Researcher: The target is a bacterial Roadblock/LAMTOR2 domain-containing protein.

Target sequence: MAKLDQLIREIQTELGADFLYMEVVGSDGLSIAGANLTSLDVAAVAARLTMVVKLAGKVADKLNLGEVEENLITVDKGYSLMHELGDGSYFVVLGLARDAALGVARMLMKDYSEQLWDAIPR

Starting minibinder: PITANEILRAANRLANEIEDDDDDEMDEIMQMLLEVFLEPDEDEDQDFLREVFSRLQSIRSALRSGASSSTIRSMKRSALRFLRRYVRRRR

All structures and outcomes here are predictions about the interface, with no experiment behind them.

What does the first change, Q31I in the binder's second helix, do?

Modeller: Predicted binding is essentially unchanged. Glutamine rests against target L55, while isoleucine only grazes it, so the more hydrophobic side chain adds no packing. The starting design remains the parent sequence.

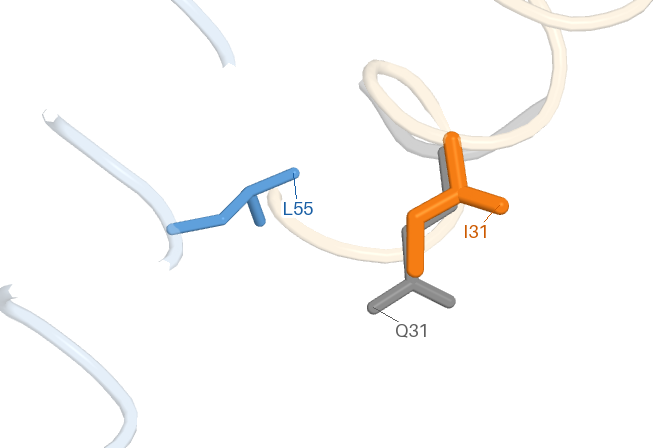
Q31I beside target L55, with the old side chain in gray, the new one in orange and the target's residues in blue. Dashes in these pictures mark polar contacts in a single prediction; the text goes by what most predictions agree on, which may be fewer bonds.

Researcher: What about L34Y, a turn further along that helix?

Modeller: It ranks worse. Leucine lies against target R48 and M51, and with tyrosine the binder cannot be placed reliably. The large, polar-tipped ring may fit this spot poorly.

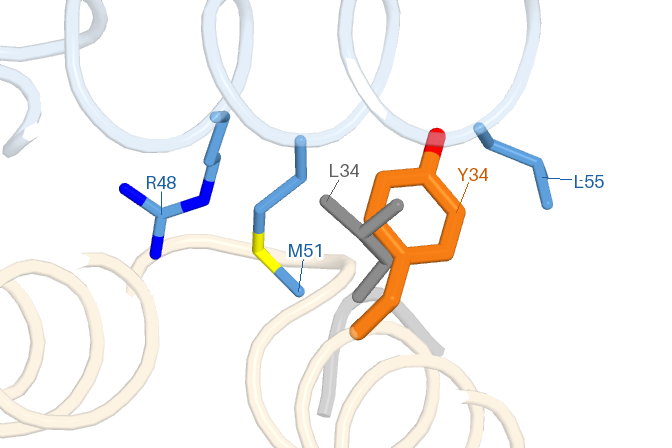
L34Y with target R48, M51 and L55.

Researcher: And L8I, in the first helix?

Modeller: That is predicted to be tolerated. Isoleucine keeps leucine's contacts with target A47, R48 and M51, and binder L33 now also meets M51. Similar size and hydrophobicity probably explain the tie, and the parent sequence stays.

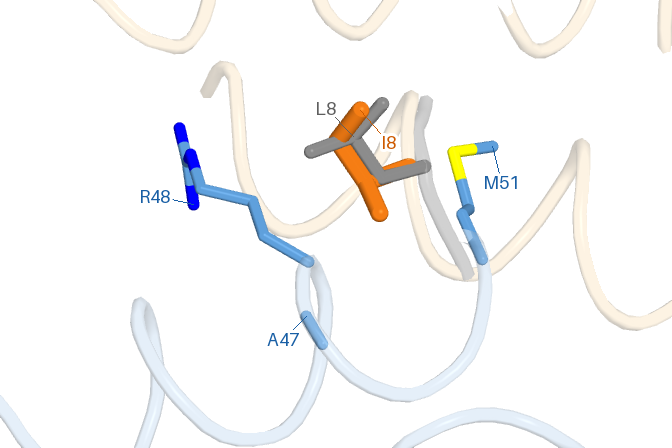
L8I with target A47, R48 and M51.

Researcher: How does N12H, also in the first helix, fare?

Modeller: Predicted affinity is lower. Asparagine nestles among target D28, T50, M51 and K54 and hydrogen-bonds to the backbone of A47. The histidine variant has no dependable binding mode, perhaps because its ring crowds this enclosed site.

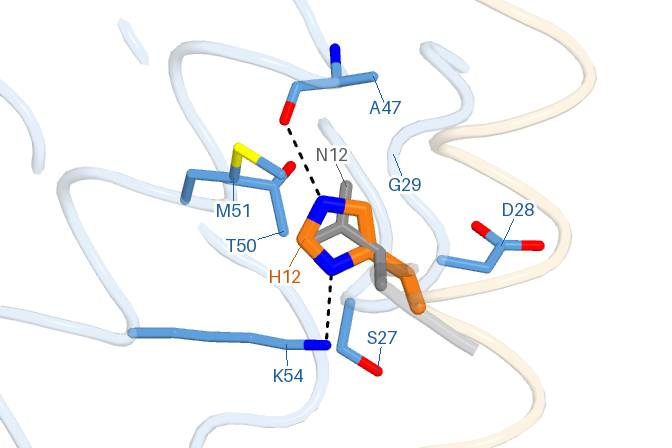
N12H among target D28, A47, T50, M51 and K54.

Researcher: This round combines A11G in the first helix with D27A and M30E in the second. What happens?

Modeller: Predicted binding is reduced. In the parent sequence, A11 brushes target M51, D27 touches target L55 and forms a salt bridge with K58, and M30 covers target M51 and L55. The variant's placement is uncertain. Glycine could loosen the helix, alanine cannot form the salt bridge, and glutamate brings charge to a hydrophobic patch, but their effects cannot be separated.

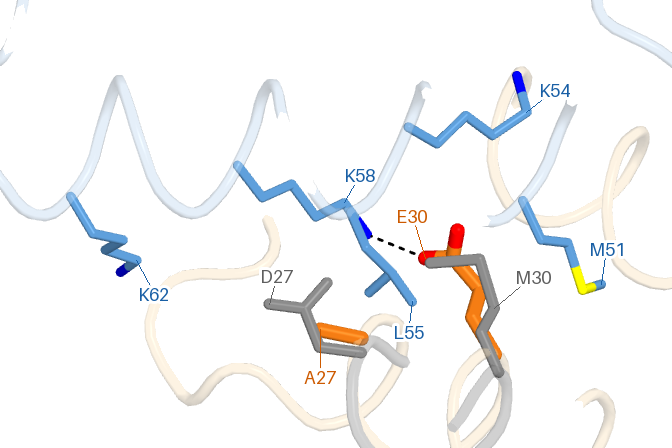
M30E and D27A with target M51, K54, L55, K58 and K62.

Researcher: What comes of L34S in the second helix?

Modeller: The design is less likely to bind, by the model, and no trustworthy arrangement emerges. Serine is probably too short and polar to replace leucine against target M51 and R48.

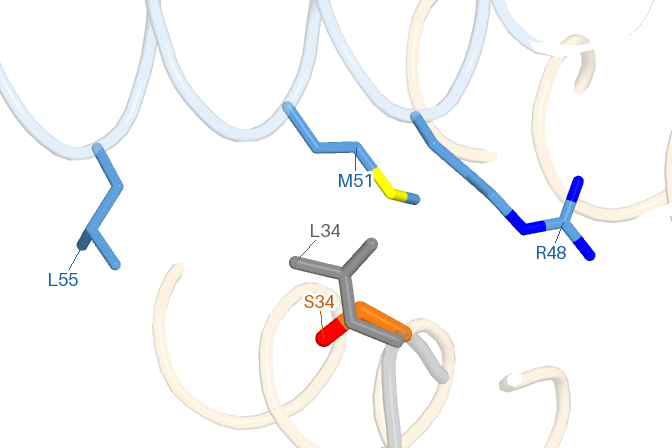
L34S with target R48, M51 and L55.

Researcher: And L34F at the same position?

Modeller: It also ranks worse, with no clear docking. Phenylalanine is hydrophobic, so that property alone seems insufficient against target R48 and M51. Taken with tyrosine and serine, this suggests that leucine's size and shape matter.

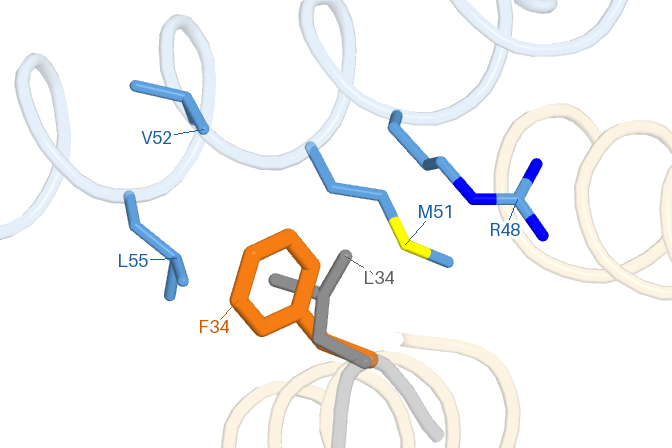
L34F with target R48, M51, V52 and L55.

Researcher: What about R13N in the first helix, with D21E and D24W in the following loop?

Modeller: Together they are predicted to be tolerated, though they are not kept. The salt bridges from binder R13 to target D28 and from binder D24 to target K62 disappear, while position 21 stays marginal. Binder N5 gains a hydrogen bond to the backbone of target A44. That may compensate, or those bridges may contribute little.

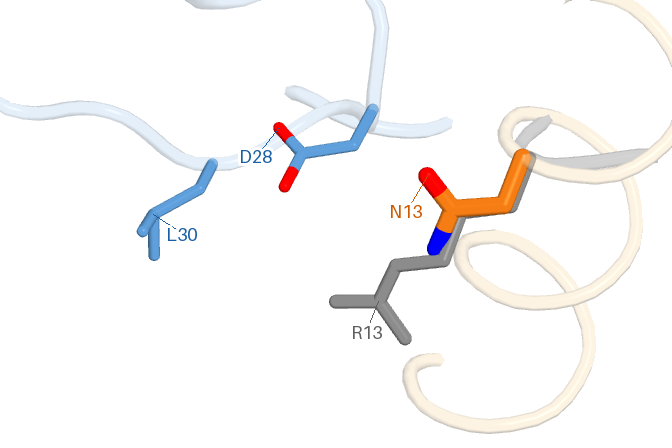
R13N with target D28 and L30.

Researcher: How does M30V in the second helix do?

Modeller: It is predicted to be damaging, and the binder's position becomes uncertain. Methionine's long, flexible chain reaches target M51 and L55. Valine may fall short, and its branching near the backbone is less suited to a helix.

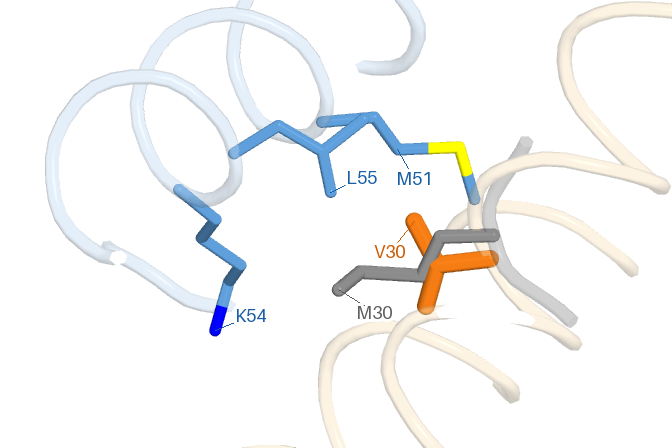
M30V with target M51, K54 and L55.

Researcher: And A4L, early in the first helix?

Modeller: Predicted affinity is lower. Alanine only skims target R48, and with leucine no reliable complex is predicted. Crowding is possible, but so light a contact does not establish the cause.

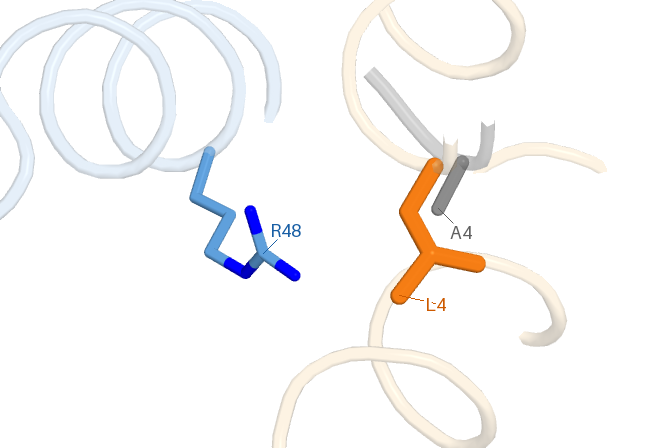
A4L beside target R48.

Researcher: What does A15D, later in that helix, do?

Modeller: Predicted binding is improved. Alanine simply touches target K54, whereas aspartate forms salt bridges with both K54 and K58, and matching their positive charge probably explains the gain. Nearby, binder N12 trades packing against target K54 for a hydrogen bond from its own backbone, binder M30 reaches K58, and binder D27 leaves target L55. A15D joins the parent sequence.

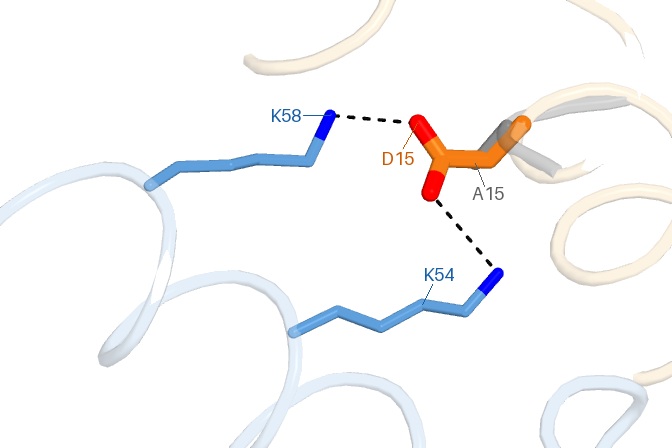
A15D with target K54 and K58.

Researcher: What about F37A, toward the end of the second helix?

Modeller: It ranks far worse than the new parent sequence. The hydrogen bond to target R48 comes from this residue's backbone and survives, so the contacts do not explain the drop. The ring might support the binder's own fold.

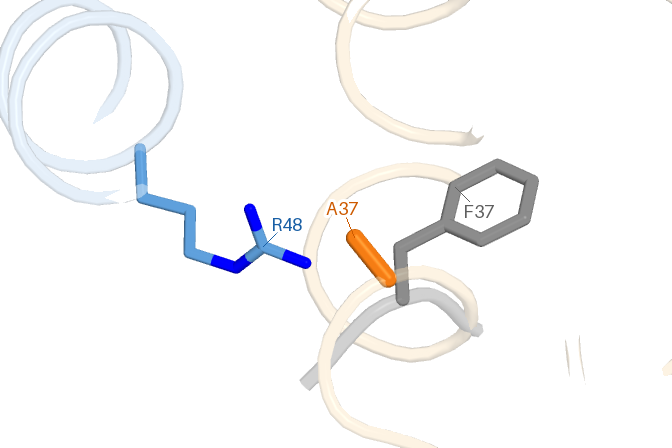
F37A beside target R48.

Researcher: How does a round with R9N in the first helix and M30L and Q31N in the second turn out?

Modeller: Predicted affinity is much lower. Binder R9 lies against target G29 and L30, and asparagine retains only L30. Binder M30 spans target M51, K54, L55 and K58, while leucine merely grazes M51 and K58. Position 31 stays peripheral, and binder N12 reverts from hydrogen bonding to packing against target K54. Thinner packing is a plausible cause, though no single change can be blamed.

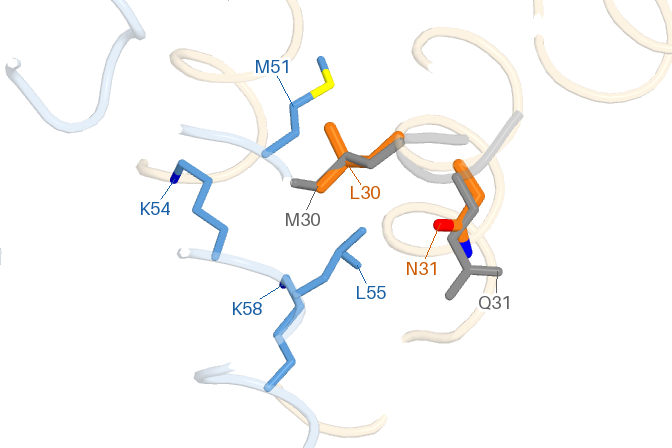
M30L and Q31N with target M51, K54, L55 and K58.

Researcher: And N12H together with F37Y and, in the loop after the second helix, P40V?

Modeller: The combination is predicted to be highly damaging. In the parent sequence, N12 hydrogen-bonds with target A47 and K54, while F37 bonds to target R48 through its backbone and P40 lightly touches that arginine. The variant has no convincing placement. Histidine is unfavorable alone in the earlier round, so it may contribute, but the other changes' shares are unknown.

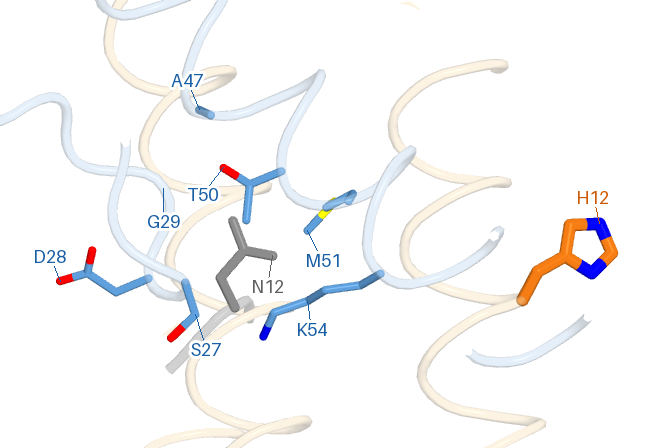
N12H, with the variant overlaid on the earlier design's pose, among target D28, A47, T50, M51 and K54.

Researcher: What happens with L8V in the first helix?

Modeller: Predicted binding is sharply reduced. Valine still meets target A47 and M51 but loses R48. Binder N12 also loses its contact with M51 and swaps its K54 hydrogen bond for packing, although binder L33 picks up M51. Since isoleucine is tolerated in the starting design, the likelier problem is valine's smaller size rather than its branching.

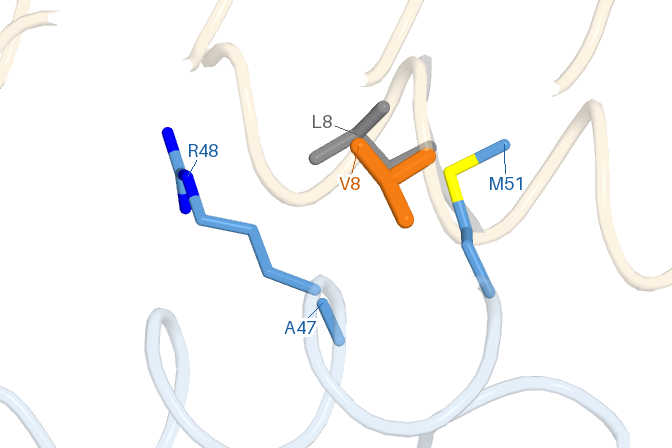
L8V with target A47, R48 and M51.

Researcher: And N5F, a turn earlier?

Modeller: By the model, this design is less likely to bind. Asparagine hydrogen-bonds to target R48, which the phenylalanine ring cannot replace, and the ring only brushes target G29 and A47. A new salt bridge from binder R9 to target D28 and renewed contact between binder D27 and target L55 apparently do not make up for it.

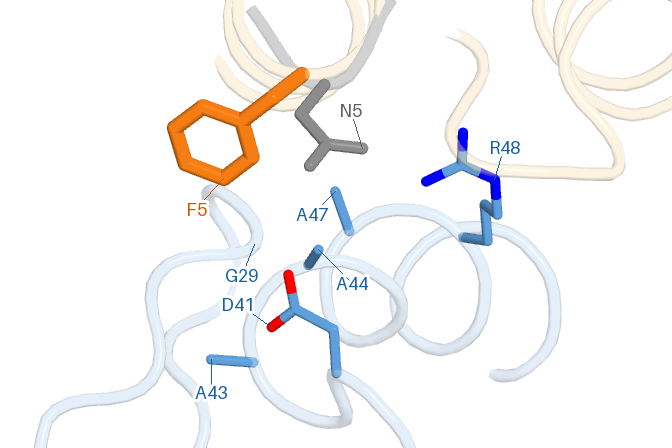
N5F with target G29, A44, A47 and R48.

Researcher: What does D15L in the first helix do?

Modeller: It ranks far worse, and the binder cannot be positioned with confidence. Leucine cannot form aspartate's salt bridges with target K54 and K58. Both alanine and leucine trail aspartate, which supports a preference for negative charge here.

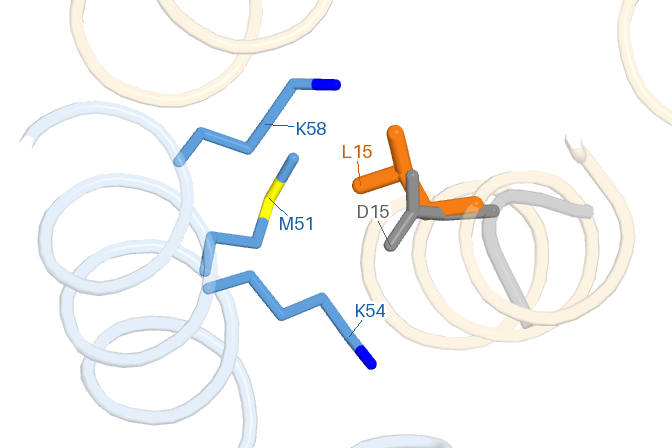
D15L with target M51, K54 and K58.

Researcher: How about N12A in the same helix?

Modeller: It is predicted to be advantageous and enters the parent sequence. Alanine keeps the contact with target D28, giving up those with T50 and M51 and the hydrogen bonds with A47 and K54. Lost contacts do not explain a gain. Given the histidine result, a small residue may fit this tight site more easily, and alanine also favors a helix.

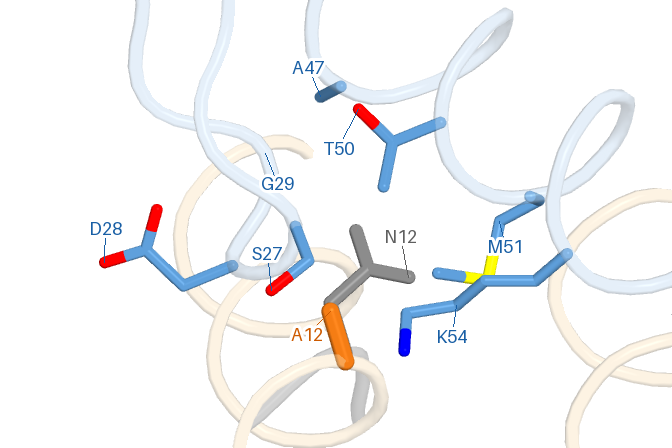
N12A among target D28, A47, T50, M51 and K54.

Researcher: What comes of D27T and L38T in the second helix, with S78D in the fourth?

Modeller: Predicted affinity is higher, and all three are kept. Binder T27 still leans on target K58 but lacks aspartate's salt bridges with K58 and K62. Positions 38 and 78 make no lasting contact with the target before or after, while binder A12 gains a contact with target K54. These contacts offer no clear explanation, and no single change can take the credit.

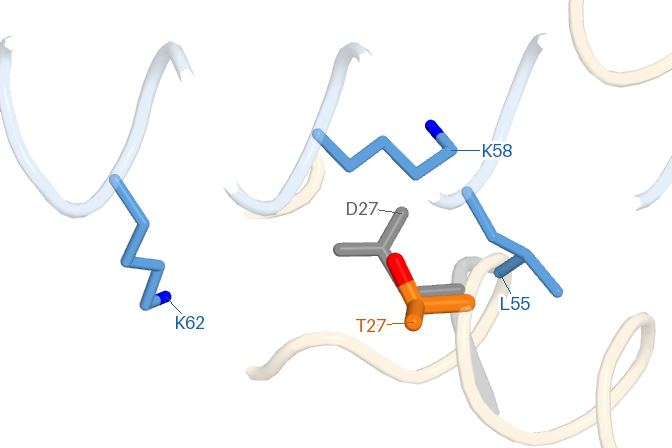
D27T with target L55, K58 and K62.

Researcher: Which design is best overall?

Modeller: The one carrying N12A, A15D, D27T, L38T and S78D. It ranks far better than the start, and its interface is predicted with confidence.

Final sequence: PITANEILRAAARLDNEIEDDDDDEMTEIMQMLLEVFTEPDEDEDQDFLREVFSRLQSIRSALRSGASSSTIRSMKRDALRFLRRYVRRRR

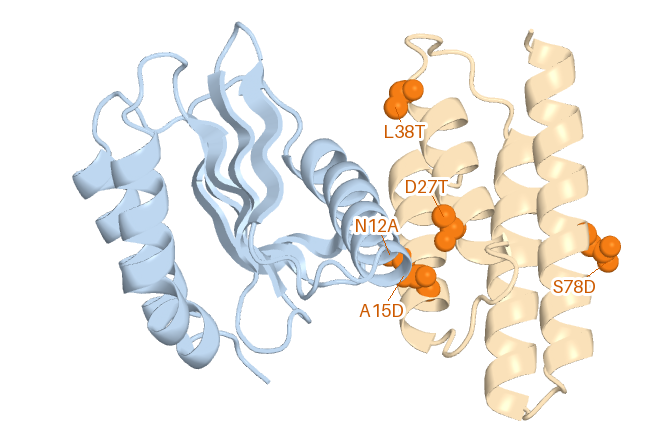
The whole final complex, with the target in pale blue, the binder in pale orange and the side chains that differ from the start as orange spheres.

Researcher: So what does this target want from a binder?

Modeller: The predictions favor two helices presenting well-fitted hydrophobic side chains around target M51. That means leucine or isoleucine at binder position 8, reaching target A47 and R48, methionine at 30, extending to target L55, and leucine at 34, beside R48. They also favor keeping binder F37, although its contact is through the backbone.

Around that center, they favor aspartate at binder position 15 to pair with target K54 and K58, a small alanine at 12, and asparagine at 5 to hydrogen-bond with target R48. Binder R9 covers target G29 and L30, and binder N16 hydrogen-bonds to target S27 and K54, but neither is tested alone. The salt bridges from binder positions 13, 24 and 27 appear dispensable, at least within the combinations tried.

The predictions argue against rings or serine at binder position 34, valine at 8 or 30, histidine at 12, alanine at 37, leucine at 4, and hydrophobic replacements for the polar side chains at 5 and 15.